User: The target is a bacterial restriction endonuclease subunit S: MWVRLEDIFHLQAGRFISASEIYGEYKEGLYPCYGGNGLRGFVKTYNREGKFPIIGRQGALCGNINFAEGKFYSTEHAVVVETFSNTDTLWANYFLIQLNLNQYATATAQPGLAVNKINDVLIPLPH
The starting minibinder is: QKVPVFAAEMLDKNGDVVETVTIYRLSDGRYEVVTDKGTSIFTESEFHAFMIEFLKEAKNNGYRVLLFLPSSKR

This is the structural model for those sequences.
Amino acid sequence: MWVRLEDIFHLQAGRFISASEIYGEYKEGLYPCYGGNGLRGFVKTYNREGKFPIIGRQGALCGNINFAEGKFYSTEHAVVVETFSNTDTLWANYFLIQLNLNQYATATAQPGLAVNKINDVLIPLPH
Amino acid sequence: QKVPVFAAEMLDKNGDVVETVTIYRLSDGRYEVVTDKGTSIFTESEFHAFMIEFLKEAKNNGYRVLLFLPSSKR
Repeated sequence: MWVRLEDIFHLQAGRFISASEIYGEYKEGLYPCYGGNGLRGFVKTYNREGKFPIIGRQGALCGNINFAEGKFYSTEHAVVVETFSNTDTLWANYFLIQLNLNQYATATAQPGLAVNKINDVLIPLPH
Repeated sequence: QKVPVFAAEMLDKNGDVVETVTIYRLSDGRYEVVTDKGTSIFTESEFHAFMIEFLKEAKNNGYRVLLFLPSSKR
């Protein structure tokens, strides 16, 4: 059965944060910060809490998947994947990894992947 | 007691199943990974590494992976 990715996941990009607020190394009291190319560093605030796959949507590693746990910050180029109540987030994580979403990225010097383009990806669902 | 999480099948180029995996979450936070070759109990990080290698094997051979959710309704 073929469905759109938006039929099984809710995708939400995060918020801008200044590069000057991002630390290169972990220290106690900091939270992971995810951007378009995956983990960017560590920050003093968080805007998400839980277990979610994160789709990076900008840069050389566009389409990358990182699994975030606990308190973390997602930037505007990091798309948090939310599952419905009976869909395990670990299933979603490995499902998204095997899709190779980079194939849907723009073919430019700075690749990008729009959320609405990700939402429209057709996927086969086994029963 | 253990809770089913998901299952996976690796299919060769003819569509025949060459590997299977069934995943359960244990009450202590570890994962039980059941394959045709036996059962292993993994920490979360070991389970992740196992799954990455499973997907890499399929990609390297040009094989498909099907991921199954637990049965939802009757």

Model: All structures and binding effects discussed here are predicted, not measured.

User: Step 1 edits the binder with L55→M and L69→M. Helix residue L55 rests against target Y94 and I97, and loop residue L69 against target T87 and W91. Does the pair strengthen predicted binding?

Model: No, predicted binding gets weaker, so the starting design remains the incumbent, the best so far. The variant has no reliable bound arrangement, leaving no contacts to explain the loss.

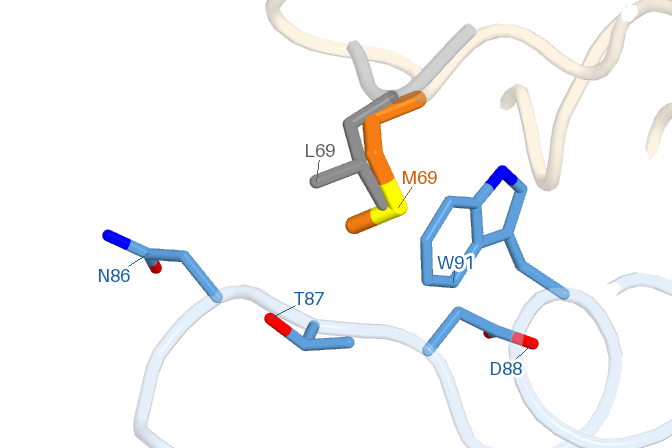
Binder L69→M near target T87, D88 and W91, with the old side chain gray, the new one orange and target residues blue. In every panel, a dashed line is a polar contact in that particular model; the discussion ignores those that don't recur across predictions.

User: Step 2 makes H48→W and L55→W in the binder's helix. H48 hydrogen-bonds to target Y94 and lies against it, while L55 touches target Y94 and I97. Is predicted binding lower or higher?

Model: Much lower, and the incumbent stays. No dependable complex emerges. Two bulky indole rings may crowd the target's helix, though neither edit can be blamed individually.

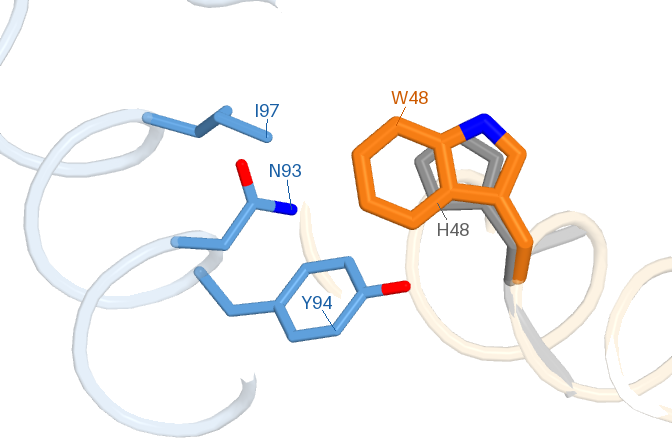
Binder H48→W, overlaid on the earlier design's pose, near target N93, Y94 and I97.

User: Step 3 tries F47→Y and L67→V. Binder helix residue F47 touches target Y94, and strand residue L67 meets target W91, Y94 and F95. What is the expected outcome relative to the incumbent?

Model: Binding is likely much impaired, so both are dropped. The binder's placement becomes uncertain. Valine may fall short of the aromatic cluster, or tyrosine may bury a hydroxyl without a partner.

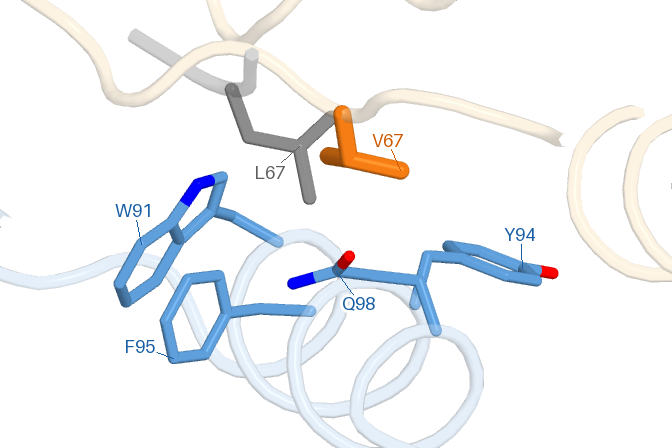
Binder L67→V beside target W91, Y94, F95 and Q98.

User: Step 4 brings L55→I and L69→P. Binder L55 contacts target Y94 and I97, and binder L69 contacts target T87 and W91. Should these edits be avoided?

Model: No, they boost predicted binding, and both enter the incumbent. Binder I55 now sits against target Y94 and Q98, and binder P69 against target W91. Compact isoleucine may fit the helix surface better, and proline may stiffen the loop while keeping a nonpolar contact. Their contributions cannot be separated.

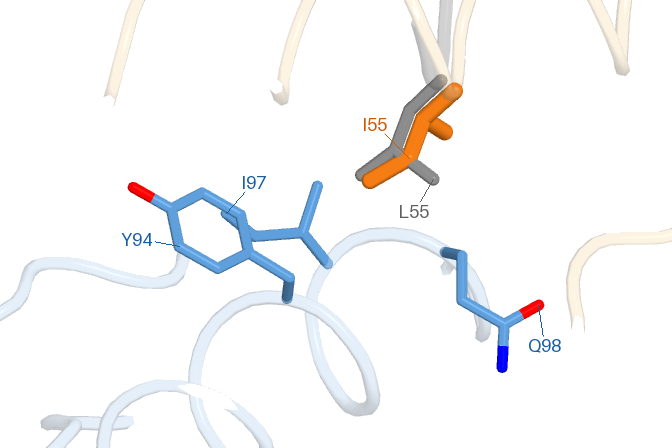
Binder L55→I beside target Y94, I97 and Q98.

User: Step 5 pairs F6→L with E46→Q. F6, on the binder's first strand, touches target L90, W91 and Y94, while E46 in its helix has no stable target contact. Is this bad news for binding?

Model: No, it is predicted to be good news, and both edits carry forward. Binder L6 touches only target W91, binder Q46 still has no steady partner, and binder P69 gains contact with target D88. The smaller leucine might let the binder settle better, although removing a negative charge could also contribute.

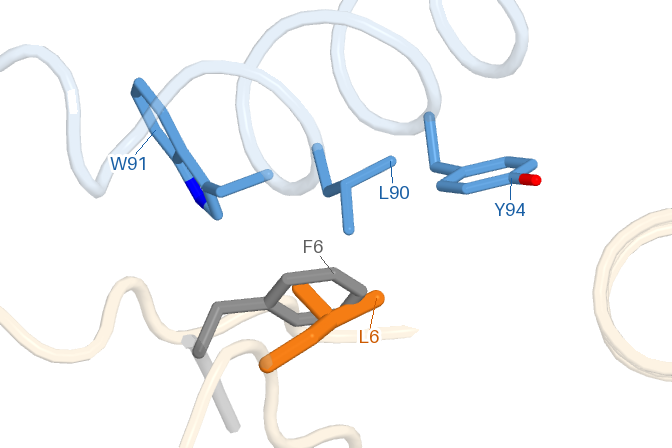
Binder F6→L beside target L90, W91 and Y94.

User: Step 6 makes H48→V and S71→R. Binder H48 leans on and hydrogen-bonds to target Y94, and loop residue S71 hydrogen-bonds to target D88. How does the interaction change?

Model: The predicted interaction is greatly diminished, so the incumbent holds. Valine only grazes target Y94, and arginine finds no lasting partner. Binder F47 also loses target L90, and binder P69 loses target D88. Giving up hydrogen bonds at both sites probably loosens the fit.

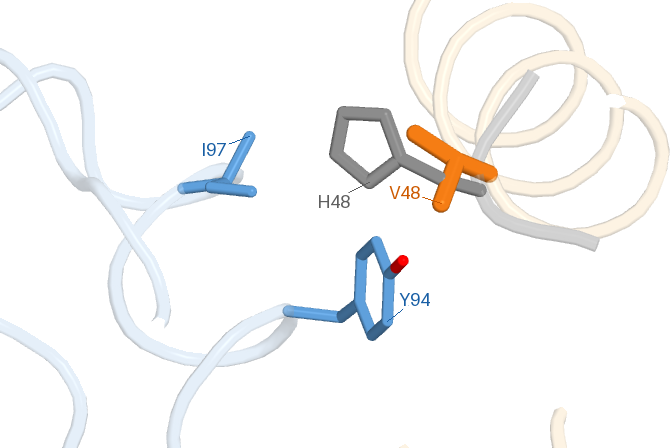
Binder H48→V beside target Y94 and I97.

User: Step 7 tries L6→S and M51→V. Binder L6 lies against target W91, and binder M51, in the helix, against target Y94. Does this strengthen binding?

Model: No, predicted binding gets far weaker, and neither edit is kept. The binder cannot be placed with confidence. A small polar serine and a shorter valine plausibly leave those aromatic rings poorly covered.

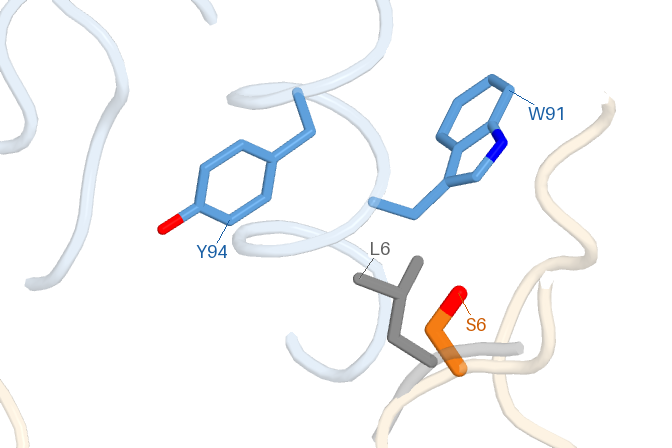
Binder L6→S, overlaid on the earlier design's pose, near target W91 and Y94.

User: Step 8 combines E44→K and P70→G. Binder helix residue E44 sits near the similarly charged target E69, and binder loop residue P70 touches target T87. Is predicted binding lower or higher?

Model: Neither; it is essentially the same, and the incumbent stays. Lysine forms a salt bridge with target E69, while glycine just brushes target T87. The bridge may be worth little in competition with water, or a looser loop may cancel its benefit.

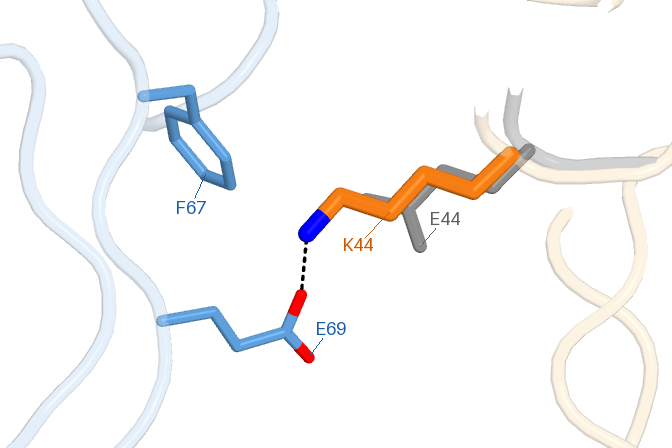
Binder E44→K beside target F67 and E69.

User: Step 9 makes E44→N and I55→E. Binder E44 is near target E69, and in the incumbent I55 touches target Y94. What binding outcome is expected?

Model: Likely impaired, so both are discarded. Asparagine has no stable contact, while glutamate leaves target Y94 to touch and hydrogen-bond to target Q98. Binder L67 trades target F95 for Q98, and binder I52 loses target I97. The new polar bond may not repay the lost hydrophobic contact and the cost of partly burying a charge.

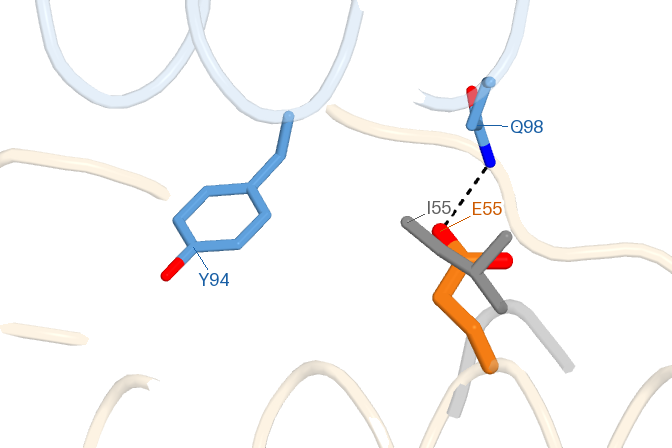
Binder I55→E beside target Y94 and Q98.

User: Step 10 tries L6→I and P69→A. Binder L6 touches target W91, and binder P69 touches target D88 and W91. Should this pair be avoided?

Model: Yes, predicted binding drops sharply, and the incumbent stands. Both new residues still reach target W91, but alanine misses target D88. Binder Y31 also loses target L90, and binder P70 loses target T87. Altered branching in the strand or a more flexible loop may unsettle the neighboring contacts.

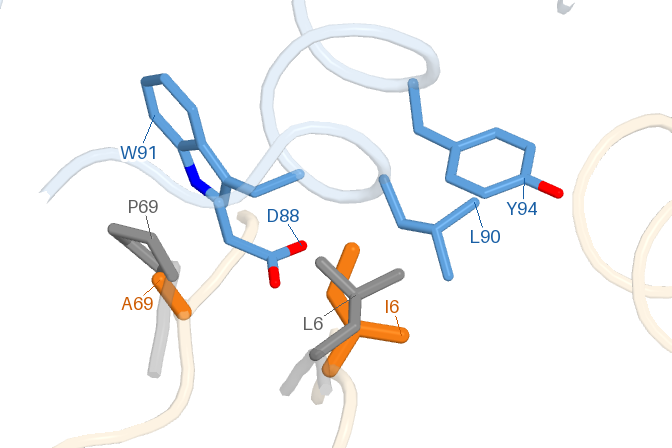
Binder L6→I and P69→A beside target D88, L90, W91 and Y94.

User: Step 11 brings L6→F and L67→G. Binder L6 meets target W91. Binder L67 makes a backbone hydrogen bond to that residue and rests on target Y94 and F95. Is this bad news for binding?

Model: Yes, the prediction is very bad news, and neither edit survives. No trustworthy pose results. Earlier designs dock with phenylalanine at binder position 6, so glycine is the likelier cause: it removes a hydrophobic side chain and may weaken the strand.

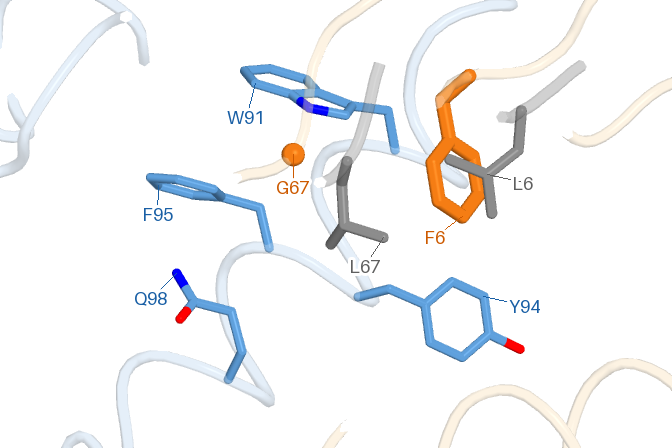
Binder L67→G and L6→F beside target W91, Y94, F95 and Q98.

User: Step 12 pairs L67→R with S71→G. Binder L67 has those same contacts with target W91, Y94 and F95, and binder S71 hydrogen-bonds to target D88. How do these edits alter the interaction?

Model: It is predicted to be severely diminished, leaving the incumbent in place. The bound geometry is uncertain. Arginine probably suits the nonpolar patch poorly, and glycine lacks the hydroxyl that serine can offer target D88.

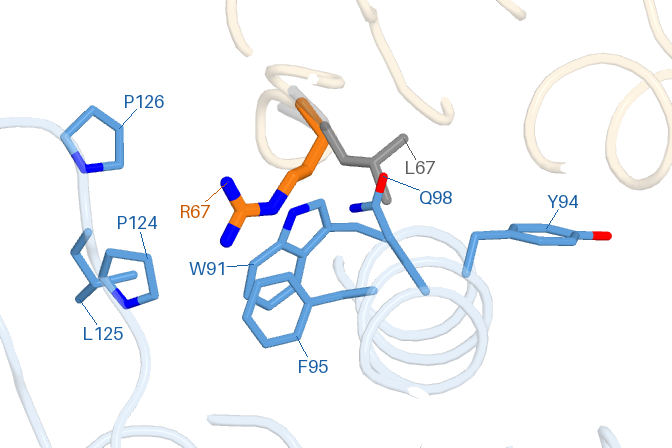
Binder L67→R, overlaid on the earlier design's pose, near target W91, Y94, F95, Q98 and P126.

User: Step 13 makes Y31→F and V65→N on two binder strands. Y31 touches target L90, and V65 has a backbone hydrogen bond to target Q98. Does this strengthen binding?

Model: Yes, it strengthens predicted binding, and both join the incumbent. Phenylalanine keeps the contact with target L90. Asparagine retains the backbone bond to target Q98 and adds a side-chain hydrogen bond, although binder L67 loses target F95. Pairing the two amides is a plausible source of the gain, but removing tyrosine's hydroxyl may help too.

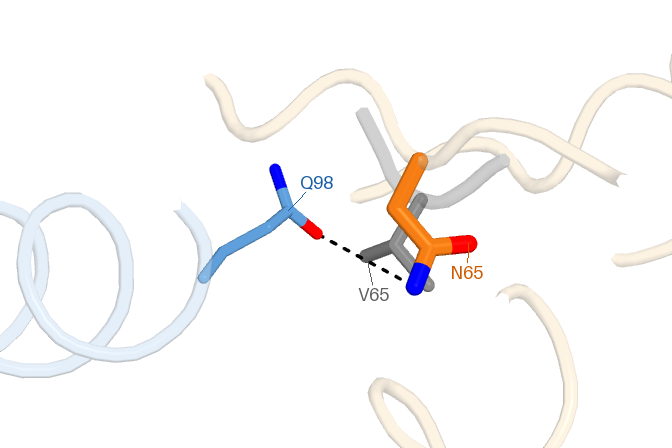
Binder V65→N beside target Q98.

User: Step 14 tries F47→L and L67→I. Both binder residues touch target Y94, and L67 also has its backbone bond to target W91. Is predicted binding lower or higher?

Model: Lower, so the incumbent remains. Leucine only skims target L90 and Y94. Isoleucine touches target W91, Y94, F95 and Q98 but lacks the backbone bond. Binder V5 and L6 gain contacts, and binder R25 forms a salt bridge with target D88. However, binder H48 no longer nestles against target Y94, and binder N65 loses its bonds to target Q98. These losses seem to outweigh the additions.

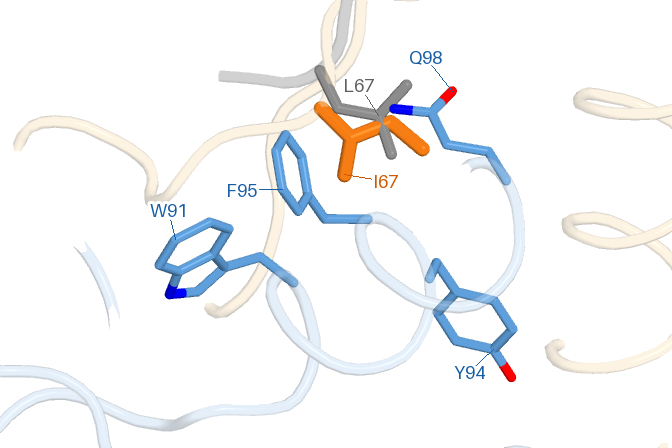
Binder L67→I beside target W91, Y94, F95 and Q98.

User: Step 15 combines I55→Y and F68→Y. Binder I55 now contacts target Y94, I97 and Q98, while strand residue F68 lightly brushes target W91 and P126. What is expected relative to the incumbent?

Model: Binding is likely far poorer, and both are set aside. There is no reliable docked structure. As with tryptophan in step 2, a large ring at binder position 55 may crowd the interface, though each comes with a second edit.

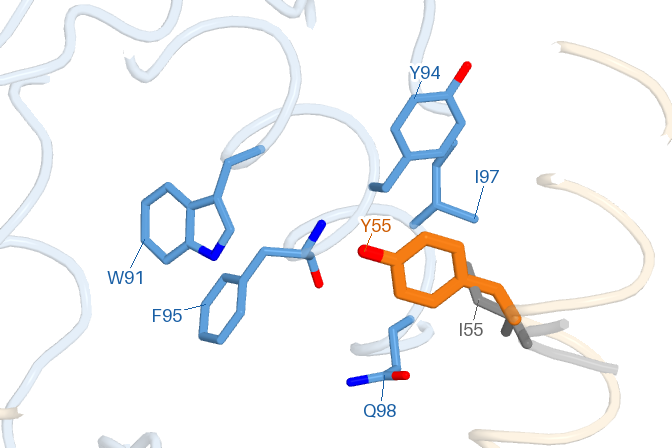
Binder I55→Y, overlaid on the earlier design's pose, near target Y94, I97 and Q98.

User: Step 16 makes V5→I and L67→I. Binder strand residue V5 touches target L90, while binder L67 touches target Y94 and bonds through its backbone to target W91. Should these be avoided?

Model: Yes, predicted binding drops, and the incumbent is unchanged. Binder I5 reaches target D88 and L90, and binder I67 meets target Y94 and F95 without the backbone bond. Binder N65 loses its bonds to target Q98, and binder P69 loses target D88. Branching next to the backbone at position 67 may shift the binder's strand.

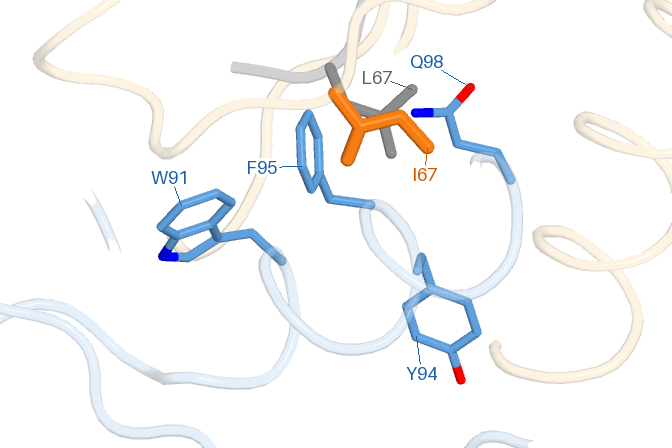
Binder L67→I with target W91, Y94, F95 and Q98.

User: Step 17 pairs I52→K with L67→I. Binder helix residue I52 rests on target I97, and binder L67 engages target W91 and Y94 as before. Is this bad news for binding?

Model: Yes, predicted binding falls steeply, so neither is adopted. Lysine leaves target I97 and scarcely reaches target Y94, while isoleucine contacts target Y94, F95 and Q98. Binder R25 gains a salt bridge with target D88, but the hydrogen bonds and proline contact lost in step 16 vanish again. The recurring loss of bonds points to L67→I, and replacing a hydrophobic contact with a charge may deepen the damage.

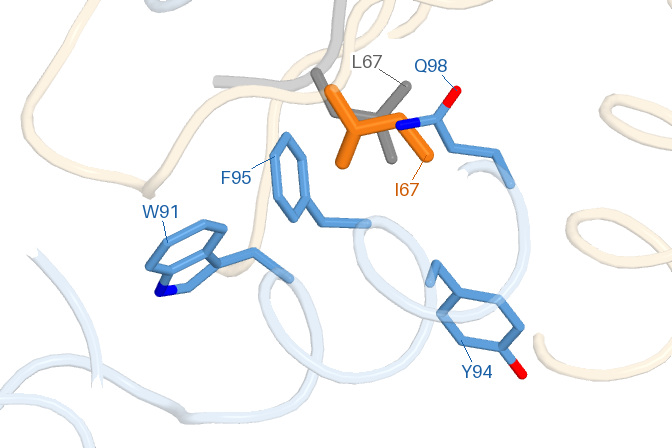
Binder L67→I near target W91, Y94, F95 and Q98.

User: Step 18 tries L6→M and H48→Y. Binder L6 touches target W91, and binder H48 contacts and hydrogen-bonds to target Y94. How is the interaction altered?

Model: The modelled interaction is greatly diminished, and the incumbent stays. The binder shifts, with methionine hardly reaching target W91 and tyrosine lying against target Y94, F95 and Q98 without histidine's hydrogen bond. Binder N65 loses its bonds to target Q98, and binder P69 leaves target D88. The larger ring may push the binder out of alignment, though methionine could share responsibility.

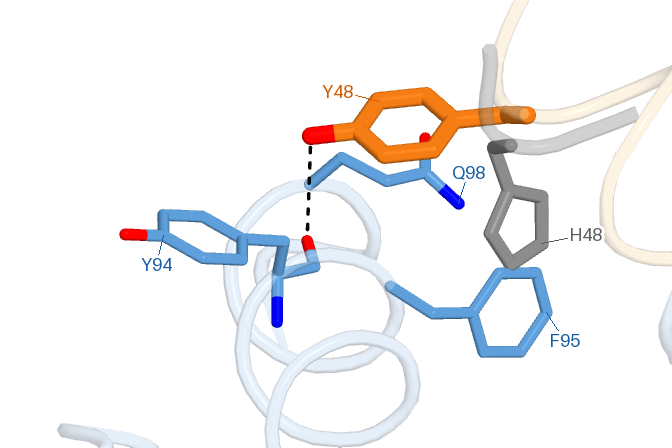
Binder H48→Y, with the old binder overlaid on the new pose, near target Y94, F95 and Q98.

User: Which design is best overall, and what does this target want from a binder?

Model: The best is the design from step 13: QKVPVLAAEMLDKNGDVVETVTIYRLSDGRFEVVTDKGTSIFTESQFHAFMIEFIKEAKNNGYRNLLFPPSSKR

It carries F6→L, Y31→F, E46→Q, L55→I, V65→N and L69→P. Its predicted binding is far better than the starting design's, and its interface is modelled with confidence.

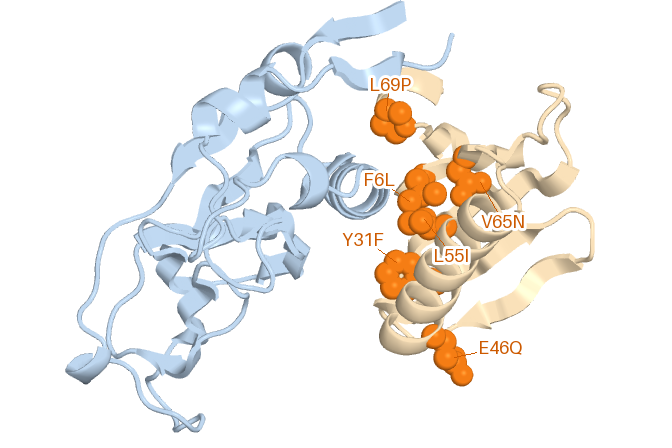
The whole final complex, with the target pale blue, the binder pale orange and side chains that differ from the start as orange spheres.

The predictions favor a closely fitted nonpolar surface over the target's helix. Binder F47, M51, I55 and L67 surround target Y94, binder L6 and P69 cover target W91, binder V5 and F31 meet target L90, and binder I52 and I55 meet target I97. Shape appears to matter: the favored binder has leucine at 6 and 67, isoleucine at 55 and proline at 69.

They also favor hydrogen bonds around that surface: binder H48 to target Y94, binder N65 to target Q98, binder S71 to target D88, and the backbone of binder L67 to target W91.

Because the edits come in pairs, individual preferences remain inferences. In the binder, the predictions argue against larger rings at 48 or 55, charges at 52, 55 or 67, tiny side chains at 6 or 67, and even isoleucine at 67. No variant that adds a salt bridge improves predicted binding, so preserving the nonpolar fit and its hydrogen bonds takes priority over adding contacts.